Researcher: The target is a bacterial DUF493 domain-containing protein: MDYTGLAQRLAEVHQFPCSYTIKLIGVTNVLLEQTIRDSVAGVLPGAEFTLSCRASTKDRFSSWTLDVTAPDVESVIALYTALQPLDGLKVLL

The starting antibody Fv is: VH: EVQLVESGGGLVQPGGSLRLSCAASGFTISSYLMHWVRQAPGKGLEWVAATYPSSDYETYADSVKGRFTISADTSKNTAYLQMNSLRAEDTAVYYCARNYGPGFPGYDYWGQGTLVTVSS VL: DIQMTQSPSSLSASVGDRVTITCRASQSIGNALAWYQQKPGKAPKLLIYSASNLQSGVPSRFSGSRSGTDFTLTISSLQPEDFATYYCQQEDLPVTFGQGTKVEIK

Folding the sequences together gives this model.
């Protein structure tokens, strides 16, 4: 996904810092979940975030909800950029 | 201008089949999460299925799994819902909807709906 | 699956009233909740995305808020065109909607 222009659109509708939610759907895998956590910690060192998981028993996919206080729009773009290429990730919203 | 136009609804007997089409214009469906949502007469909204053509991801509501197949033909910019083994409880208006994606979730565009009636 | 408990199922109100509709998610969904308005014979219309963000073209009398897993749609001063059915939607897959709230004129 090309995030060109997304930063401007987000800055128009959000006042940072703000609460921000990212939805992730990917293959059910504890390594993927840990990789998600590590990626978020890398983008926002020391920041508190929650990552909750709902395993889909129907499609062998898991759904994660990342809830974070985003300090600025650049941090949000950095999160999407770090998460988008993760192996096994199918949907990133 | 973004548009979604559903077609293929009609009257069918229980056990029958129909294929719904959702023709998209103003955007390329391969890069979007496309959904089918239905509404039985006088009832609320019920999600049916979704596809993300870029990652070959598809998923279904329990009530239709094994009977319905969502697909997309990117050369025609069209999503489909193949409905087999239809039951009376599948009677509904079927909407096609687009999820924009990162940062702007929710269904920003909907089609007008197509009515499917399953009756003896 | 994530259940969305929407209340009330219906309400009667007068023009100018403040109207509040709530949805509770059965588990954490962060801000991933949308609100829709639907009038008879029409497709739903997106009002609010990401719990609190107003969709373009939607009047500012509509607002959304979140407290944990509780979500609220507020209409600050009800107008005649606001009599409709409202749905919340959690955006995880599989998608679920609240059962709807019919807002009627008193």
């Amino acid at each position: 996904m090309d995030y060109t222009g997304l930063a401007q659109r987000l800055a128009e509708v959000h006042q940072f810092p703000c609460s921000y939610t990212i939805k992730l759907i990917g293959v059910t895998n504890v390594l993927l979940e840990q990789t998600i956590r590590d990626s978020v910690a890398g983008v926002l060192p020391g920041a508190e975030f929650t990552l909750s998981c709902r395993a889909s028993t129907k499609d062998r996919f898991s759904s994660w909800t990342l809830d974070v206080t985003a300090p600025d729009v650049e941090s949000v773009i950095a999160l999407y950029t770090a998460l988008q290429p993760l192996d096994g990730l199918k949907v990133l919203l | 201008e973004v548009q979604l136009v559903e077609s293929g609804g009609g009257l069918v007997q229980p056990g029958g089949s129909l294929r719904l089409s959702c023709a998209a214009s103003g955007f390329t469906i391969s890069s979007y999460l496309m959904h089918w949502v239905r509404q039985a007469p006088g009832k609320g909204l019920e999600w049916v299925a979704a596809t993300y053509p870029s990652s070959d991801y598809e998923t279904y509501a329990d009530s239709v799994k094994g009977r319905f197949t969502i697909s997309a033909d990117t050369s025609k910019n069209t999503a489909y819902l193949q409905m087999n083994s239809l039951r009376a409880e599948d009677t509904a208006v079927y909407y096609c909807a687009r999820n924009y994606g990162p940062g702007f979730p929710g269904y920003d565009y909907w089609g007008q709906g197509t009515l499917v009636t399953v009756s003896s | 699956d994530i259940q969305m408990t929407q209340s009330p199922s219906s309400l009667s109100a007068s023009v100018g009233d403040r109207v509040t509709i709530t949805c509770r998610a059965s588990q954490s969904i962060g801000n991933a909740l949308a609100w829709y308005q639907q009038k008879p014979g029409k497709a739903p219309k997106l009002l609010i995305y990401s719990a609190s963000n107003l969709q373009s073209g939607v009047p500012s009398r509509f607002s959304g808020s979140r407290s944990g897993t509780d979500f609220t749609l507020t209409i600050s001063s009800l107008q005649p065109e606001d009599f409709a059915t409202y749905y919340c939607q959690q955006e995880d897959l599989p998608v679920t909607f609240g059962q709807g709230t019919k807002v009627e004129i008193k």

Modeller: Every structure and binding effect here is predicted rather than measured.

Researcher: Numbering sequentially along each chain, with H: for heavy, L: for light and no prefix for the target, the first variant combines H:Pro102 to Phe and L:Ser28 to Tyr. The proline, in CDR-H3, rests against Met1, Tyr80 and Leu93; the serine grazes Ser52. Should I worry about binding?

Modeller: No, it is predicted to improve, making this the incumbent. H:Phe102 contacts Met1, Asp2, Tyr3, Leu6 and Tyr80, while L:Tyr28 hydrogen-bonds to Asp67. Both rings probably cover more surface, though their contributions can't be separated.

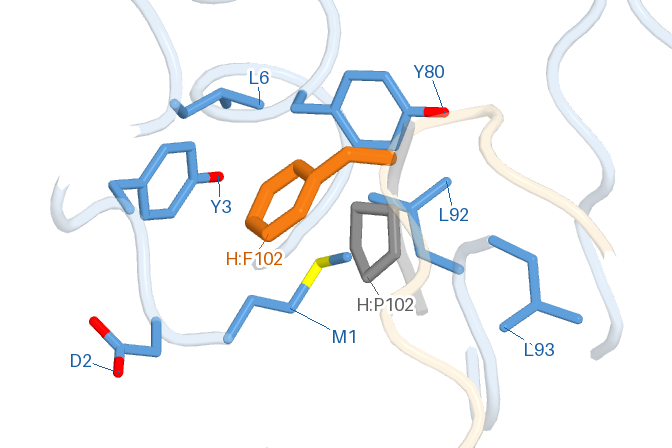
H:Pro102 to Phe near Met1, Tyr3, Leu6 and Tyr80, with the old side chain gray, the new one orange and target residues blue. These views use one predicted model apiece and draw its polar contacts as dashes; only those that persist from model to model count as bonds in the text.

Researcher: L:Glu91, in CDR-L3, lies against the target's Leu93. Tell me if L:Glu91 to Leu compromises binding.

Modeller: Yes, predicted binding suffers. The leucine hardly reaches that residue, the pose shifts, and H:Phe104 loses Arg9 and Leu10. The glutamate may help position the binder.

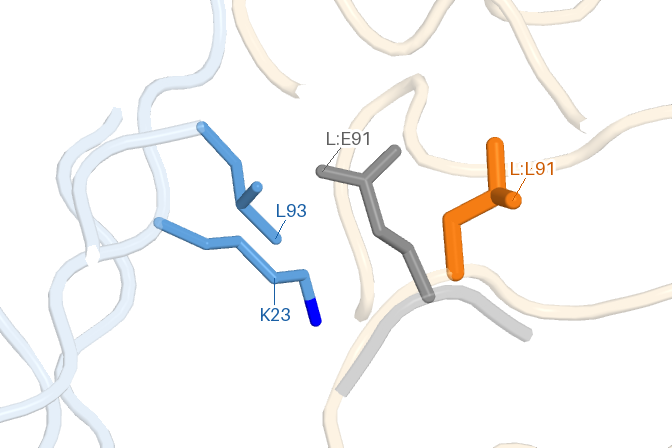
L:Glu91 to Leu near the target's Lys23 and Leu93.

Researcher: H:Asn99 only brushes the target's Leu93. Suppose we had H:Asn99 to Phe. Would the binder be poorer?

Modeller: No, it is modelled as about equal, so the incumbent stays. The ring meets that leucine, but the pose moves and H:Tyr100 leaves Arg9. Gains and losses seem to cancel.

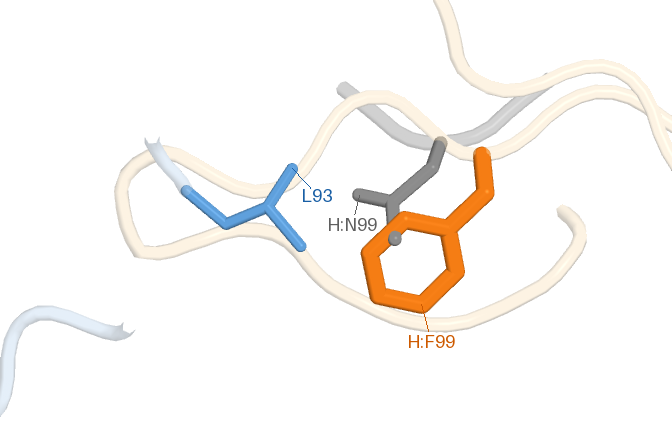
H:Asn99 to Phe near the target's Leu93.

Researcher: H:Tyr100 leans on the helical Arg9. Would H:Tyr100 to His be a step backward?

Modeller: More like standing still, by prediction, and it isn't kept. Histidine preserves the contact and adds a hydrogen bond to Arg9, so either polar ring appears adequate.

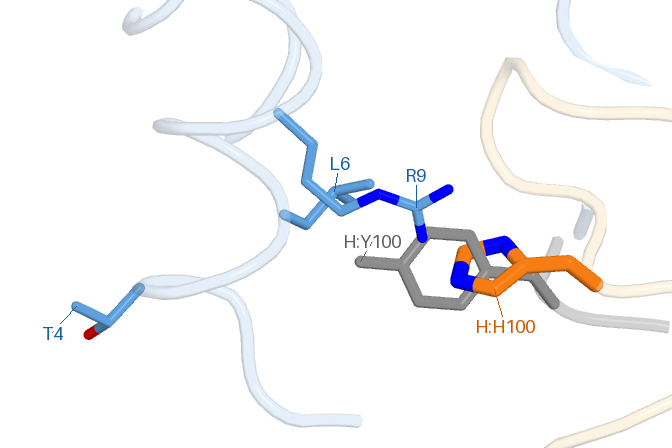
H:Tyr100 to His near Thr4, Leu6 and Arg9.

Researcher: H:Phe104 sits against Arg9, Leu10 and Val13. Is H:Phe104 to Gly an upgrade?

Modeller: No, a large predicted downgrade. Glycine makes no lasting contact. Removing the ring probably uncovers this largely hydrophobic helix face and may loosen the loop.

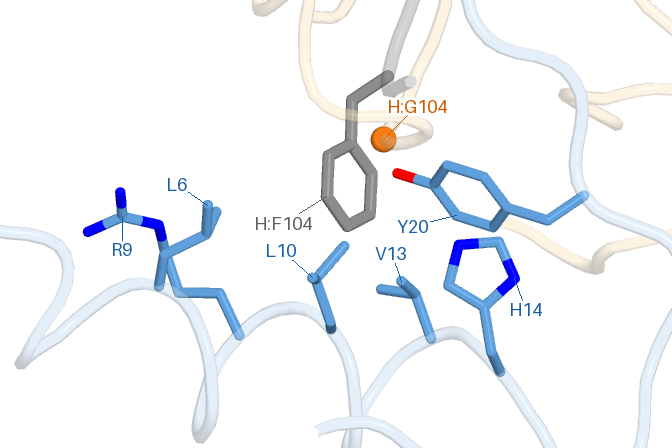
H:Phe104 to Gly near Leu6, Arg9, Leu10 and Val13.

Researcher: H:Gly103 hydrogen-bonds through its backbone to Tyr80. Should I worry that H:Gly103 to Phe might wreck binding?

Modeller: No, predicted binding hardly changes, and the incumbent stays. The ring reaches Leu6, Leu10, Val76, Ile77 and Tyr80, but that hydrogen bond disappears and H:Phe102 leaves Met1, perhaps offsetting the gain.

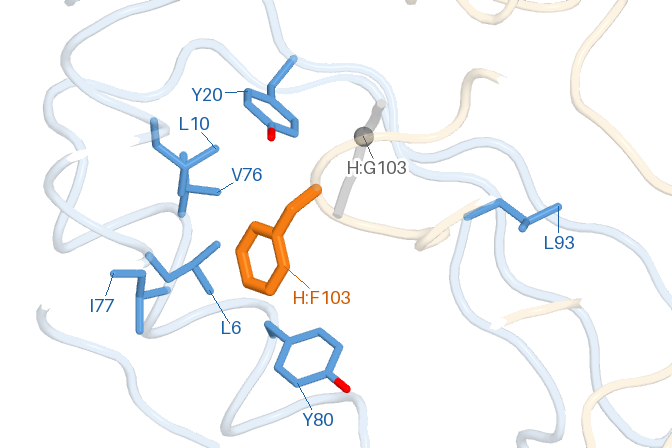
H:Gly103 to Phe near Leu6, Leu10, Val76, Ile77 and Tyr80.

Researcher: H:Tyr57, in CDR-H2, covers Ile25, Phe61, Lys90 and Val91. Tell me whether H:Tyr57 to Trp compromises binding.

Modeller: Yes, the prediction is weaker. Tryptophan loses Ile25 while keeping the others, suggesting that the bulkier ring fits this strand surface less well.

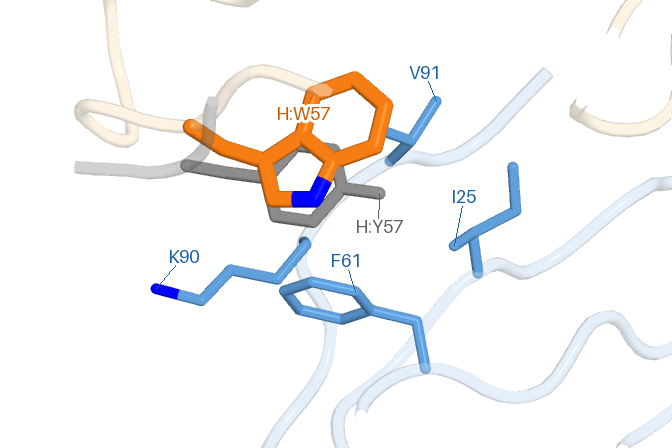
H:Tyr57 to Trp near Ile25, Phe61, Lys90 and Val91.

Researcher: Suppose we combined H:Phe104 to Tyr and L:Asp92 to Asn. The phenylalanine covers Arg9, Leu10 and Val13; the aspartate forms salt bridges with Lys23 and Arg54 and hydrogen-bonds to Ser63. Would the binder be poorer?

Modeller: Yes, far poorer in the prediction, with no reliable pose from which to read contacts. Neutralizing the aspartate could cost its salt bridges, and a hydroxyl could be unwelcome on the helix. Either or both may be responsible.

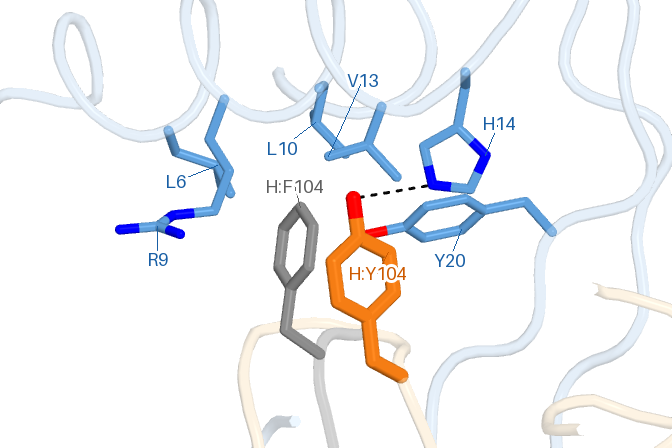
H:Phe104 to Tyr near Leu6, Arg9, Leu10 and Val13.

Researcher: H:Ser31 skims Met1 and Asp2, and H:Tyr52 skims Met1, Lys90 and Val91. Would H:Ser31 to Gly with H:Tyr52 to Arg be a step backward?

Modeller: No, the predicted result is level, and neither is kept. Glycine has no stable contact, and arginine only grazes Lys90 and Val91. Both positions seem peripheral in this design.

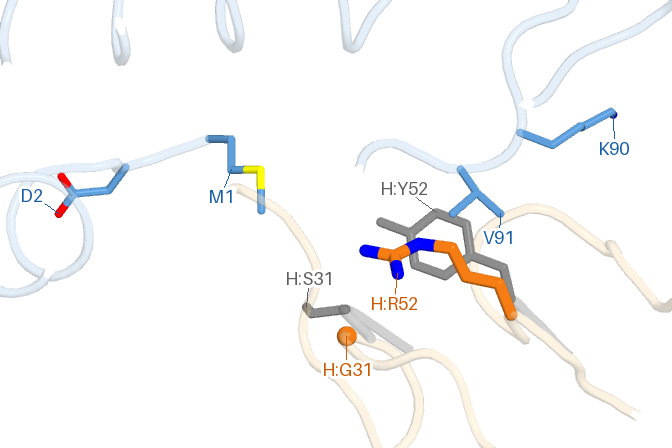
H:Tyr52 to Arg and H:Ser31 to Gly near Met1, Asp2, Lys90 and Val91.

Researcher: H:Phe102 contacts the target's N-terminal residues and Tyr80, to which H:Gly103 hydrogen-bonds. Is H:Phe102 to Met with H:Gly103 to Ile an upgrade?

Modeller: No, a steep computed downgrade. Methionine still makes broad contact, including Tyr80 and Leu92, but isoleucine reaches only Leu6, and H:Phe104 loses Leu10. Since position 103 tolerates phenylalanine, bulk alone is an unlikely cause. Branching near the backbone or the missing ring at 102 might matter.

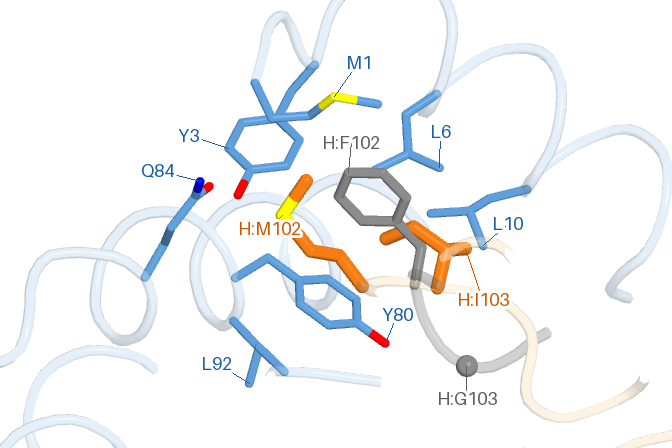
H:Phe102 to Met and H:Gly103 to Ile near Leu6, Leu10, Tyr80 and Leu92.

Researcher: L:Pro94, in CDR-L3, scarcely meets Arg54. Should I be worried about L:Pro94 to Tyr?

Modeller: No, it is expected to enhance binding and becomes the incumbent. Tyrosine hydrogen-bonds to Asp59 in a target loop, plausibly supplying reach and a donor that proline lacks. CDR-H3 also gains backbone hydrogen bonds with the target's Leu92 and Leu93.

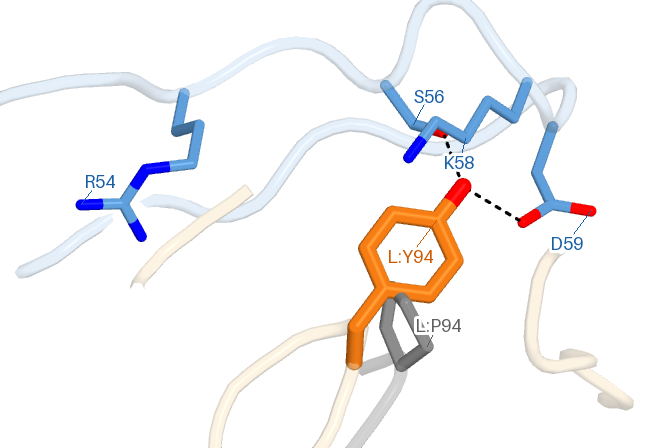
L:Pro94 to Tyr near Arg54, Lys58 and Asp59.

Researcher: Given that hydrogen bond to Asp59, tell me if L:Tyr94 to Arg compromises binding.

Modeller: Yes, modelled binding drops, so tyrosine stays. Arginine forms a salt bridge with Asp59 but also lies near Lys58, whose repulsion may outweigh the benefit.

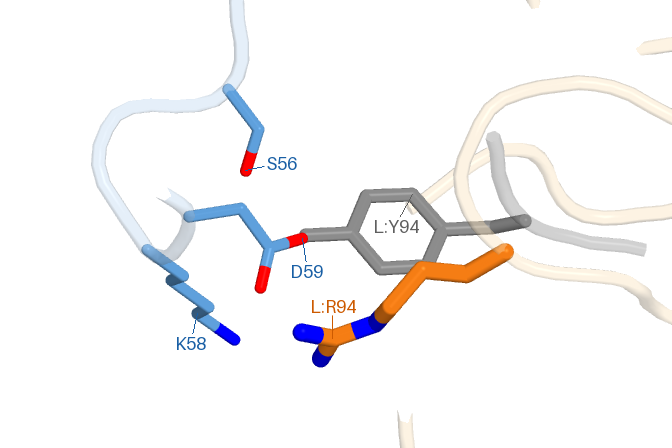
L:Tyr94 to Arg near Ser56, Lys58 and Asp59.

Researcher: H:Tyr57 still covers Ile25, Phe61, Lys90 and Val91. With H:Tyr57 to Arg, would the binder be poorer?

Modeller: Yes, it is predicted to be much poorer. Arginine touches only Lys90, and H:Ser55 loses its hydrogen bonds to that residue. A flexible, charged chain probably can't replace a ring on this mostly nonpolar patch.

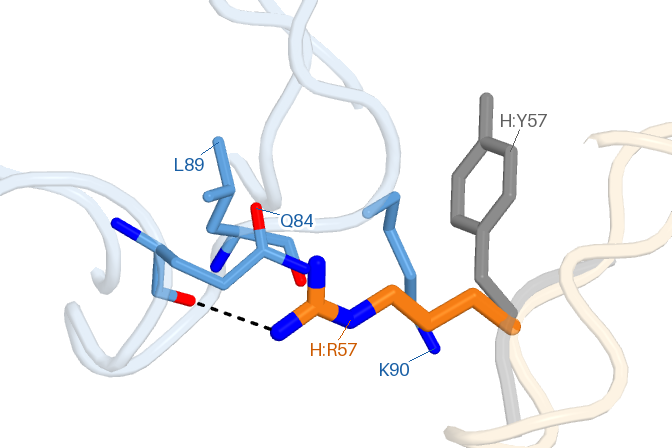
H:Tyr57 to Arg near Gln84, Leu89 and Lys90, with the old binder laid onto the new pose.

Researcher: L:Leu93 contacts Ile25, Phe61, Ser62 and Ser63. Would L:Leu93 to Val be a step backward?

Modeller: No, a predicted step forward, and the new incumbent. Valine keeps Ile25 and Phe61 and trades the serines for Arg54, while L:Tyr28 gains Thr65. The shorter side chain may let the light chain settle more snugly.

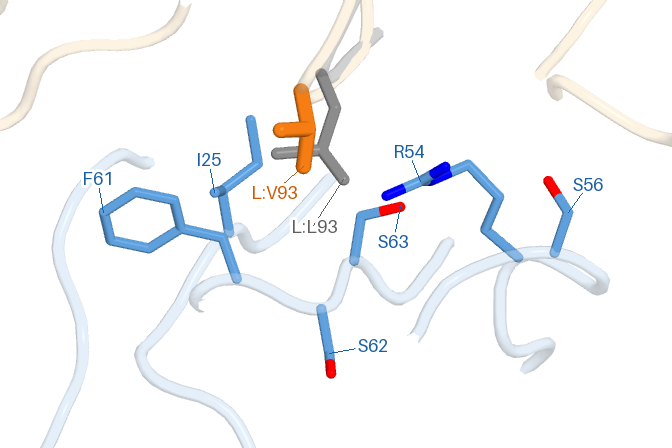
L:Leu93 to Val near Ile25, Arg54, Phe61 and Ser63.

Researcher: H:Tyr52 now rests on Val91, and H:Tyr57 spans its usual patch. Is H:Tyr52 to Lys with H:Tyr57 to Phe an upgrade?

Modeller: No, a predicted downgrade. Phenylalanine retains the tyrosine's partners, but lysine only grazes Lys90 and Val91, and L:Tyr28 loses its hydrogen bond to Asp67. An earlier variant tolerates arginine at 52, so charge alone is a doubtful explanation, and neither replacement can be singled out.

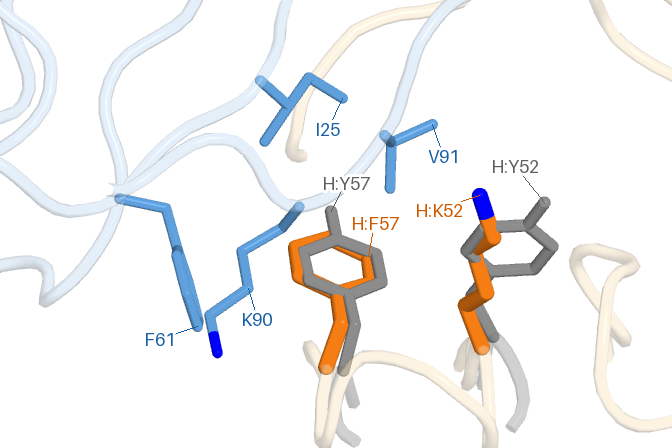
H:Tyr57 to Phe and H:Tyr52 to Lys near Ile25, Phe61, Lys90 and Val91.

Researcher: Which design comes out best?

Modeller: The incumbent, carrying H:Pro102 to Phe, L:Ser28 to Tyr, L:Pro94 to Tyr and L:Leu93 to Val. It is predicted to bind far better than the start, with a confidently modelled interface.

Its sequence is: VH: EVQLVESGGGLVQPGGSLRLSCAASGFTISSYLMHWVRQAPGKGLEWVAATYPSSDYETYADSVKGRFTISADTSKNTAYLQMNSLRAEDTAVYYCARNYGFGFPGYDYWGQGTLVTVSS VL: DIQMTQSPSSLSASVGDRVTITCRASQYIGNALAWYQQKPGKAPKLLIYSASNLQSGVPSRFSGSRSGTDFTLTISSLQPEDFATYYCQQEDVYVTFGQGTKVEIK

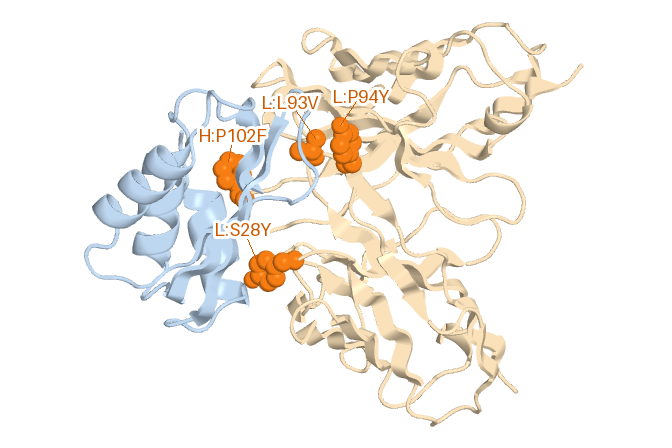
The final complex, with the target pale blue, the binder pale orange and side chains that differ from the start as orange spheres.

Researcher: What does this target want from a binder?

Modeller: The predictions favor aromatic rings on its hydrophobic patches: H:Phe104 along Leu6, Leu10 and Val13, H:Phe102 between the N-terminus and Tyr80, and H:Tyr57 across Ile25, Phe61 and Val91. Beside that last patch, compact valine does better than leucine at L:93.

On the polar side, the best design has L:Asp92 pairing with Lys23 and Arg54, and tyrosines at L:28 and L:94 hydrogen-bonding to Asp67 and Asp59. Only the second tyrosine's benefit is isolated.

The predictions argue against stripping the ring from H:104, putting tryptophan or arginine at H:57, swapping L:Glu91 for leucine, or placing a positive charge near Lys58. Extra bulk at H:99 or H:103 brings no predicted gain, probably because the new contacts displace existing ones.